Client: An aspartate sits on a helix of my target, a DUF4440 domain-containing protein from Bacteroidota, with its negative charge right beside a hydrophobic patch. My binder is a nanobody, numbered sequentially rather than by an antibody scheme.

The target sequence: MKIETVIDAEIELLTAIKKSDVLALETILHDDLLFNMPDGQTITKEFDLQSYRSGKMKIDFLEATDQIVNIIESAAVVAVAVSLKGSYDNNPINGVFKYIRVWKKIGKNLKVIAGSCVQLA

The starting nanobody: QLQLVESGGGLVQAGGSLRLSCTASGSVFFMGWFRQGPGKEREFVAYIVIFLGIKYYADSVKGRFTISRDNAKNTLYLQMNSLKSEDTAVYYCAARNTPRASAPRVWGKGTRVTVSS

Folding the sequences together gives this model.
């Protein structure tokens, strides 16, 4: 697995998040995904998708910095800082969030299988 | 139909600088640079993602290379400073007009950079 393949997958994911592209997210997220939110809640793929389907998640600004990619055989571990502005259920989101995401090659495609997020600011 | 034209390659001594340019003939979602050294596989150098406003750099070039874009000219630049002999390569501009990871990149014909010691 080459580093540019992981970078491409990350770009596709962040674009889908900014556009609320549910169909792209369904393809990118693994069915058995587990993700830890900044408040310590663990969410599933379906829970995550509903925030976009319902229109409650709105992203006005998204900028990624400080990306680190470690390739481990068929998996990739990504660390990235994401500056976000937007809203969830009309409550403002404005902060910098540090993510860990784990990608796994499933057939020909990379899928997100795990992740966590903390808020830095 | 999207076409990319690189320029700015040449011979430069170690420690020197060069600026590469790449002009796109149409709309692009992201643009970037790859390079292929003698007897090596093509490797990632830098991307700029226009829709997201973000830049990515390979570890081997961080702090020495800077990617930038002139939107009015639809032109991508790579400022290469503190050049080393291992930077000797053909540098290729690459682009896509879609965020889809499965979509093929469009490639330029490349511009040669030779760093002499």
């Amino acid at each position: 697995m080459k580093i540019e393949t992981v970078i491409d997958a990350e770009i596709e994911l962040l674009t889908a998040i900014k556009k609320s592209d549910v169909l792209a997210l369904e393809t990118i997220l693994h069915d058995d995904l587990l993700f830890n939110m900044p408040d310590g809640q663990t969410i599933t793929k379906e829970f995550d998708l509903q925030s976009y389907r319902s229109g409650k998640m709105k992203i006005d600004f998204l900028e990624a910095t400080d990306q680190i990619v470690n390739i481990i055989e068929s998996a990739a571990v990504v660390a990235v800082a994401v500056s976000l502005k937007g809203s969830y259920d009309n409550n403002p989101i404005n902060g910098v969030f540090k993510y860990i995401r784990v990608w796994k090659k499933i057939g020909k495609n990379l899928k997100v299988i795990a992740g966590s997020c903390v808020q830095l600011a | 139909q999207l076409q990319l034209v690189e320029s700015g390659g040449g011979l430069v001594q170690a420690g020197g600088s060069l600026r590469l340019s790449c002009t796109a003939s149409g709309s692009v979602f992201f643009m970037g640079w790859f390079r292929q050294g003698p007897g090596k596989e093509r490797e990632f150098v830098a991307y700029i993602v226009i829709f997201l406003g973000i830049k990515y750099y390979a570890d081997s070039v961080k702090g020495r290379f800077t990617i930038s874009r002139d939107n009015a000219k639809n032109t991508l630049y790579l400022q290469m400073n503190s050049l080393k002999s291992e930077d000797t390569a053909v540098y290729y501009c690459a682009a896509r007009n879609t965020p889809r990871a499965s979509a093929p990149r469009v490639w330029g014909k490349g511009t040669r950079v030779t760093v002499s010691s």

Consultant: That aspartate is D8, which forms salt bridges with the binder's R96 and R105. The target's I7, I11 and L14 make up the patch, with T15, K18 and K19 farther along the helix and a strand, F61 to A64, alongside. All the structures and binding effects we discuss are computed, not measured in a laboratory.

Client: With the start as our working design, is binding to the target preserved in the P99L variant?

Consultant: No, it's predicted to be reduced. The binder's P99 rests against the target's T15, and with leucine there the complex has no reliable predicted arrangement. Proline restricts the backbone, so it may help shape this loop. P99 stays.

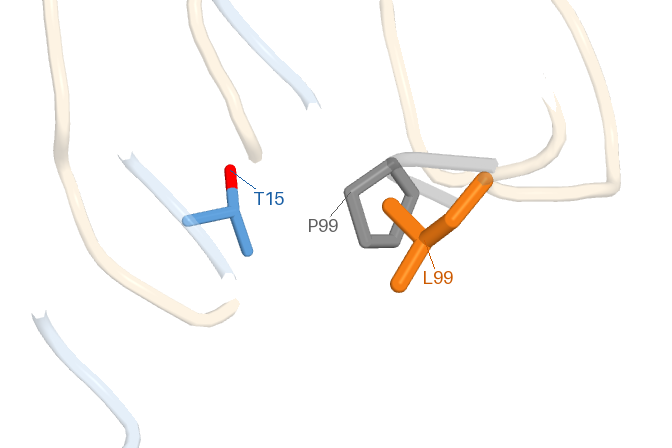
P99L beside the target's T15, with the old side chain gray, the new one orange and target residues blue. These views use one predicted model apiece and draw its polar contacts as dashes; the text follows the consensus of the predictions, so the two can differ.

Client: Would you expect Y56D with R100P to loosen this binder's hold?

Consultant: Yes, the modelled hold loosens. The binder's Y56 lies against the target's I7, I11 and Q67, while its R100 only grazes the target's E12. The variant can't be placed with confidence. Aspartate seems a poor partner for isoleucines, but the new proline could also distort its loop.

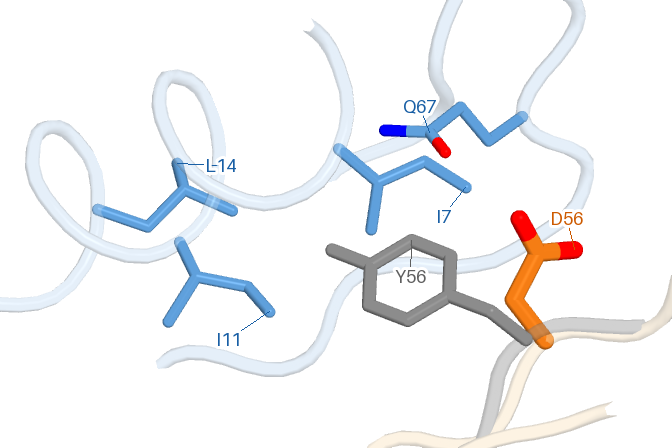
Y56D, overlaid on the earlier pose, with the target's I7, I11, L14 and Q67.

Client: Will the target be bound less tightly after F51Y and R105N?

Consultant: Yes, less tightly, by prediction. The binder's F51 sits against the target's T15, K18 and K19, and tyrosine adds a polar hydroxyl to that ring. R105N removes a charge paired with the target's D8. No dependable pose emerges, and either edit could be responsible.

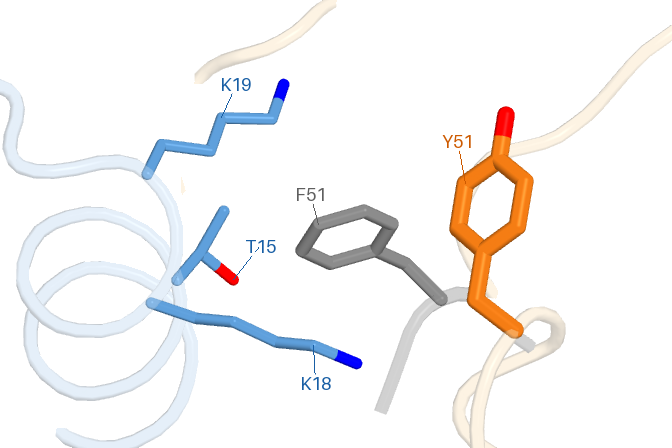
F51Y, overlaid on the earlier pose, with the target's T15, K18 and K19.

Client: Is binding preserved with R96N alone?

Consultant: No, predicted binding is reduced, and the binder's placement becomes uncertain. Asparagine is shorter than arginine and neutral, so it can't keep the salt bridge to the target's D8, which is the likely cost. The start remains the working design.

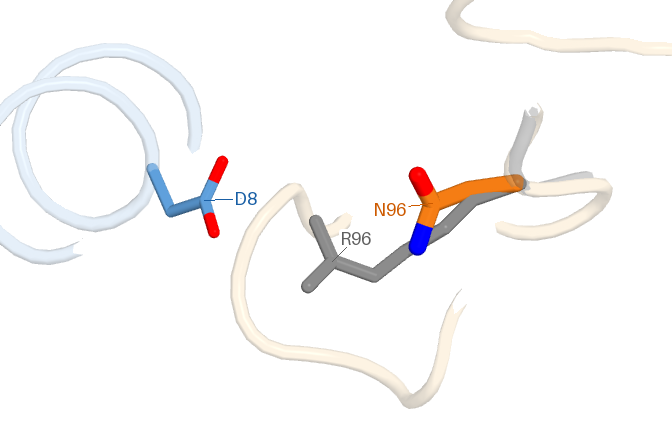
R96N, overlaid on the earlier pose, with the target's D8.

Client: Would you expect G53N to loosen the hold?

Consultant: No, it's predicted to tighten it greatly. The binder's G53 only brushes the target's E63, and the asparagine makes no lasting target contact, although the binder's Y47 gains packing on the target's I11. The contacts at the edited position don't explain so large a gain; perhaps replacing flexible glycine steadies the loop. G53N joins the working design.

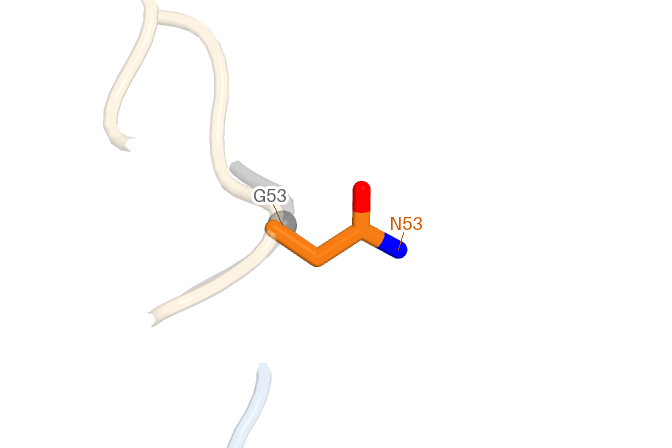
G53N, with no target residue near enough to be drawn.

Client: Will the target be bound less tightly after L52Q and Y56W?

Consultant: Yes, far less tightly in the prediction, with no trustworthy pose. In the working design, L52 touches the target's L14 and K18, and Y56 covers the target's I7, I11 and Q67. Glutamine may be too polar for the first spot, or tryptophan too bulky for the second.

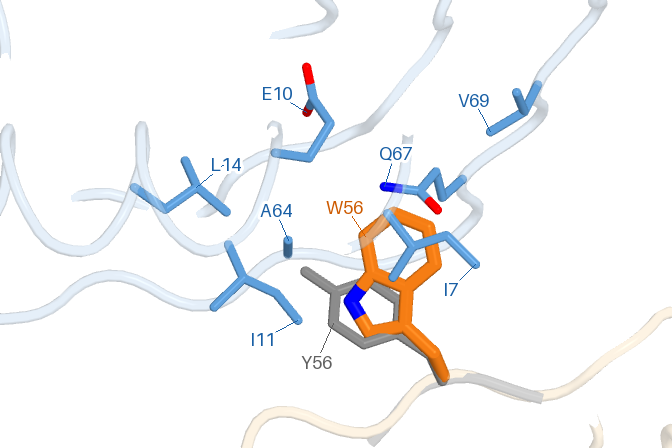
Y56W, overlaid on the earlier pose, with target residues including I7, I11, L14 and Q67.

Client: Is binding preserved in the variant with F51D and R100Y?

Consultant: No, it's predicted to fall sharply. The binder's D51 keeps the backbone hydrogen bond to the target's K18 but loses the ring's packing on T15, K18 and K19. The new tyrosine settles against the target's E12, while the binder's F44 loses the target's I3. I suspect the missing ring, since lysine's long carbon chain offers it a nonpolar surface, but the edits aren't separated.

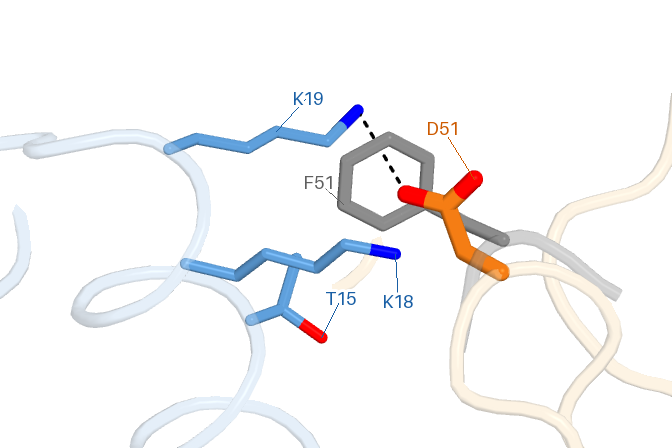
F51D with the target's T15, K18 and K19.

Client: Would you expect Y47R with F51I to loosen the hold?

Consultant: Yes, the computed hold loosens a great deal. The binder's Y47 lies over the target's I7, D8 and I11 and hydrogen-bonds to D8, suiting a surface that is part greasy and part polar. This variant removes that ring and the binder's F51 ring together, and has no convincing pose to show which matters more.

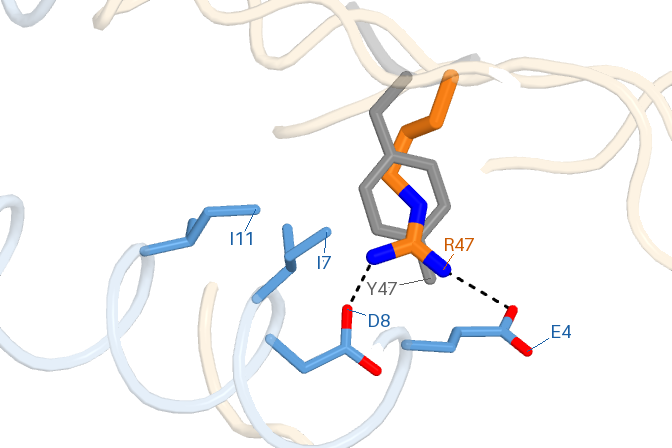
Y47R with the target's E4, I7, D8 and I11.

Client: Will the target be bound less tightly after F51R and L52D?

Consultant: Yes, much less tightly, as modelled. The binder's R51 finds no steady partner. Its D52 contacts the target's K18 and forms a salt bridge with K19, but gives up leucine's packing on L14. The binder also shifts, losing the salt bridge from its E41 to the target's K2, F44's packing on the target's E4, and Y47's hydrogen bond to the target's D8. The new charge pair apparently can't repay all that.

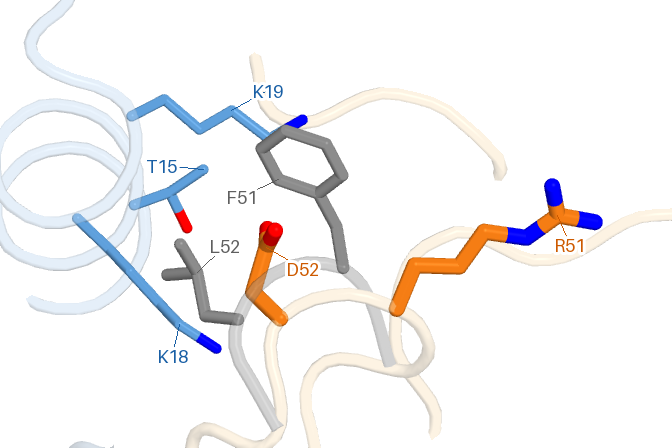
L52D and F51R with the target's T15, K18 and K19, the old binder overlaid on the new pose.

Client: Is binding preserved with Y47H and Y56T?

Consultant: No, it's expected to be greatly reduced, and the pose is unresolved. Both binder tyrosines lean on the target's I7 and I11. Histidine and threonine are smaller and probably cover those isoleucines less well.

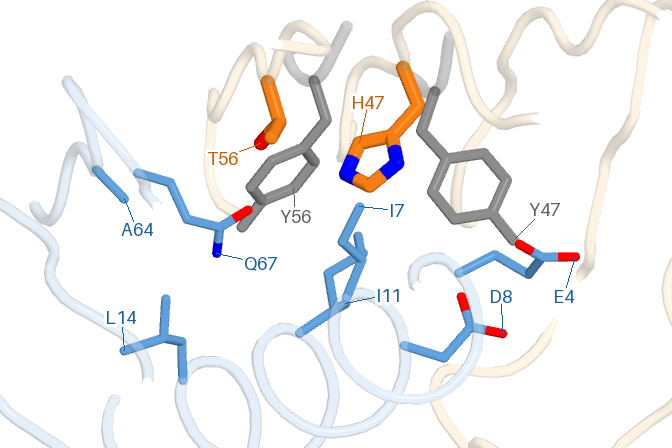
Y47H and Y56T with target residues including I7, D8, I11 and Q67.

Client: Would you expect F29T with R100Q to loosen the hold?

Consultant: Yes, the prediction is a much looser hold. The binder's F29 rests on the target's T15, a contact threonine doesn't sustain. Glutamine skims the target's E12 just as arginine does, and the binder's F44 loses the target's I3. The missing ring is a plausible cause, though lost positive charge may contribute. The working design still carries only G53N.

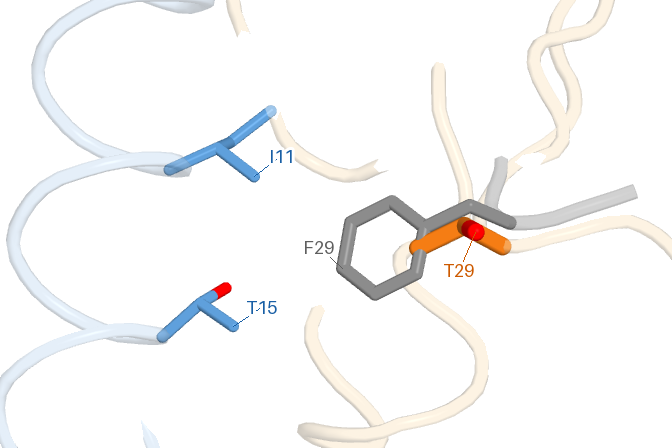
F29T with the target's I11 and T15.

Client: Will the target be bound less tightly after I54S and A101R?

Consultant: No, far more tightly, by prediction. The binder's I54 packs against the target's E63 and A64; serine still touches A64 and hydrogen-bonds to its backbone. Its neighbours engage that strand too: N53 meets the target's F61 and bonds to the backbone of L62, while the binder's L52 trades the target's K18 for L62.

The binder's R101 keeps alanine's contacts with the target's D8 and E12, adding a salt bridge to E12, packing on A9 and a hydrogen bond to the L110 backbone. Either edit could drive the gain, and both enter the working design.

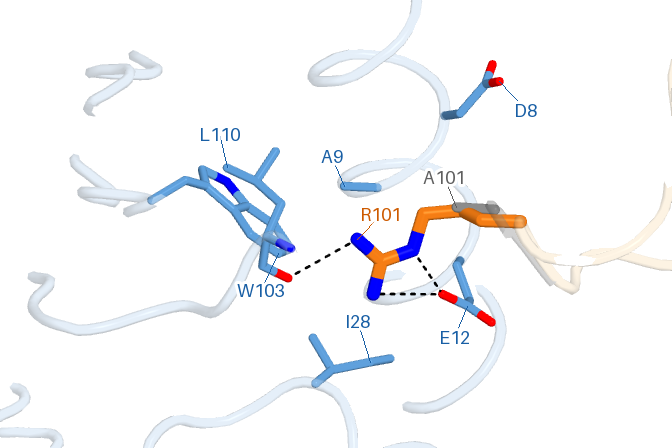
A101R with target residues including D8, A9, E12 and L110.

Client: Is binding preserved with F30Y and R101A, which puts the alanine back?

Consultant: Preserved and improved, in the prediction. The binder's Y30 keeps phenylalanine's packing on the target's I11, and its hydroxyl adds a hydrogen bond to D8. Alanine gives up arginine's extra contacts but still touches the target's D8 and keeps the backbone hydrogen bond to E12. The hydroxyl is a plausible source of the gain, though it isn't isolated, and the arginine appears dispensable here. Both edits carry forward.

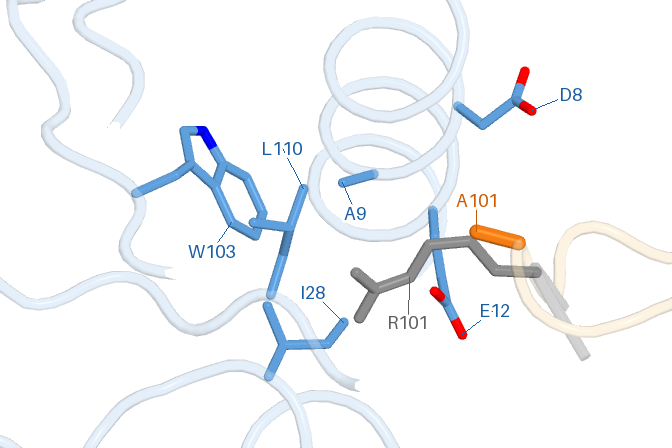
R101A with target residues including D8, A9, E12 and L110.

Client: Would you expect S54T with Y56T to loosen the hold?

Consultant: Yes, the modelled hold loosens. The binder's T54 preserves the hydrogen bond to the target's A64 backbone. Its T56, however, loses the target's I11 and scarcely reaches I7 and Q67, and the binder's F44 comes off the target's E4. That points toward the loss of tyrosine's reach. Neither edit is kept.

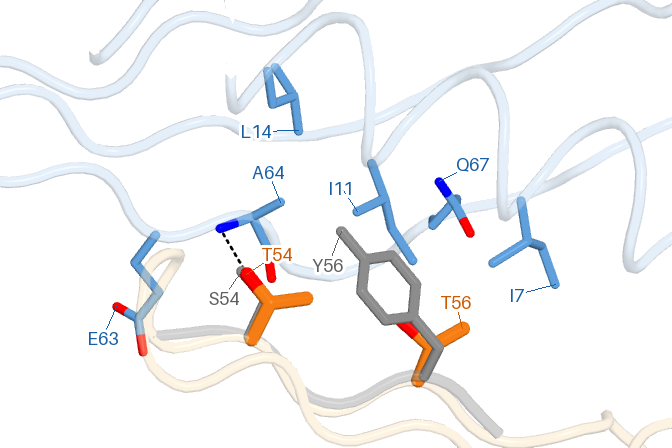
Y56T and S54T with target residues including I7, I11, A64 and Q67.

Client: Will the target be bound less tightly after Y30F and F51D?

Consultant: Yes, less tightly, as computed. Without its hydroxyl, the binder's F30 only grazes the target's D8 and slips off I11, which the binder's F29 now touches. D51 keeps the backbone bond to the target's K18 and gains a salt bridge to K19, but the ring's packing is gone. That salt bridge seems not to offset the combined losses.

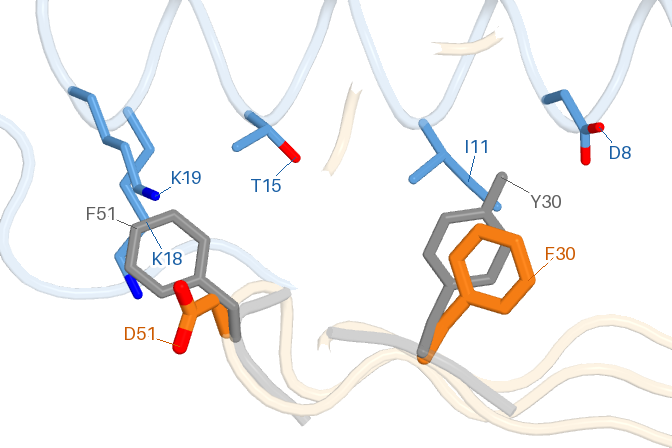
F51D and Y30F with the target's D8, I11, T15, K18 and K19.

Client: Is binding preserved in the variant with Y47R and L52I?

Consultant: No, predicted binding drops steeply. The binder's R47 forms a salt bridge with the target's D8 and still touches I11, but loses tyrosine's packing on I7 and D8. Its I52 keeps the target's L14 and L62 but loses I11. Both edits thin the cover over the hydrophobic patch, which may matter more than the added charge pair.

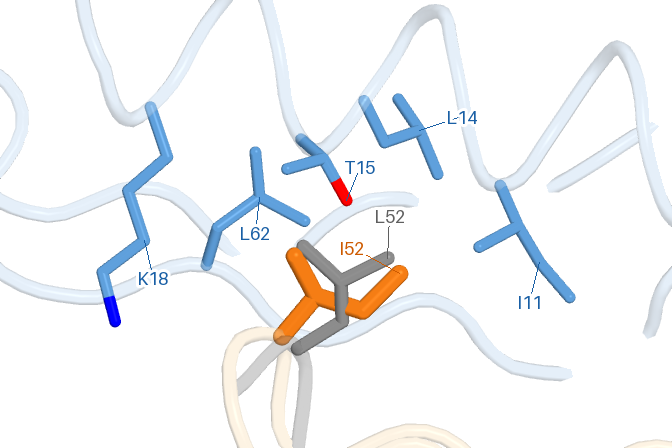
L52I with the target's I11, L14, T15, K18 and L62.

Client: Would you expect L52F with P99R to loosen the hold?

Consultant: Yes, it's predicted to loosen greatly. The binder's F52 keeps leucine's partners and adds the target's T15, but neighbouring N53 loses its contacts with the target's F61, L62 and E63. The binder's R99 still touches the target's T15 and forms a salt bridge with D21, yet lies against the positively charged K19. The larger ring may pry the loop off the strand, and charge repulsion may add to the cost.

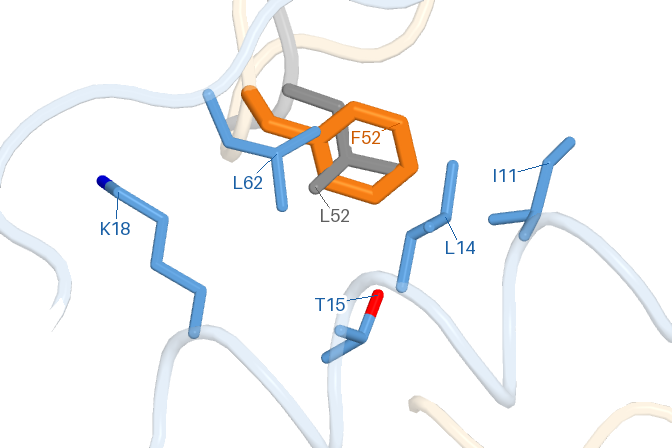
L52F with the target's I11, L14, T15, K18 and L62.

Client: Which design comes out best overall?

Consultant: The working design carrying F30Y, G53N and I54S, with alanine restored at position 101. It has a confidently modelled interface and is predicted to bind far better than the start.

Its sequence: QLQLVESGGGLVQAGGSLRLSCTASGSVFYMGWFRQGPGKEREFVAYIVIFLNSKYYADSVKGRFTISRDNAKNTLYLQMNSLKSEDTAVYYCAARNTPRASAPRVWGKGTRVTVSS

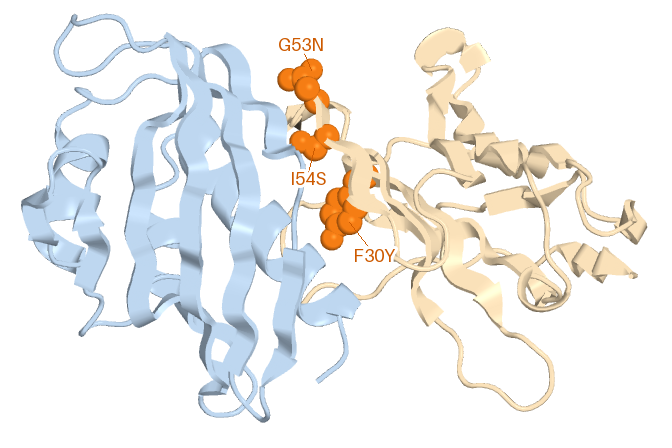
The whole final complex, with the target pale blue, the binder pale orange and the side chains from F30Y, G53N and I54S as orange spheres.

Client: So what does this target want from a binder?

Consultant: The predictions favor broad nonpolar cover along the helix. The binder's Y47, V49, L52 and Y56 cover the target's I7, I11 and L14 patch. Its F29, F51 and P99 meet the target's T15, with the F51 ring extending over the target's K18 and K19.

Around the target's D8, they favor arginines at binder positions 96 and 105, and tyrosines at 30 and 47 that can both pack and hydrogen-bond. Beside the target's strand, they favor asparagine at binder position 53 and a small hydroxyl side chain at 54, both bonding to the target's backbone in the best design. Alanine suffices at binder position 101.

They disfavor replacing the binder's P99 or shortening its R96. Paired edits, where blame is less certain, also argue against removing its interface rings, enlarging those at 51 and 56, or changing the shape or polarity of L52. In particular, avoid trading packing for a salt bridge: the variants that give up a ring and gain a charge pair are all predicted to bind less well.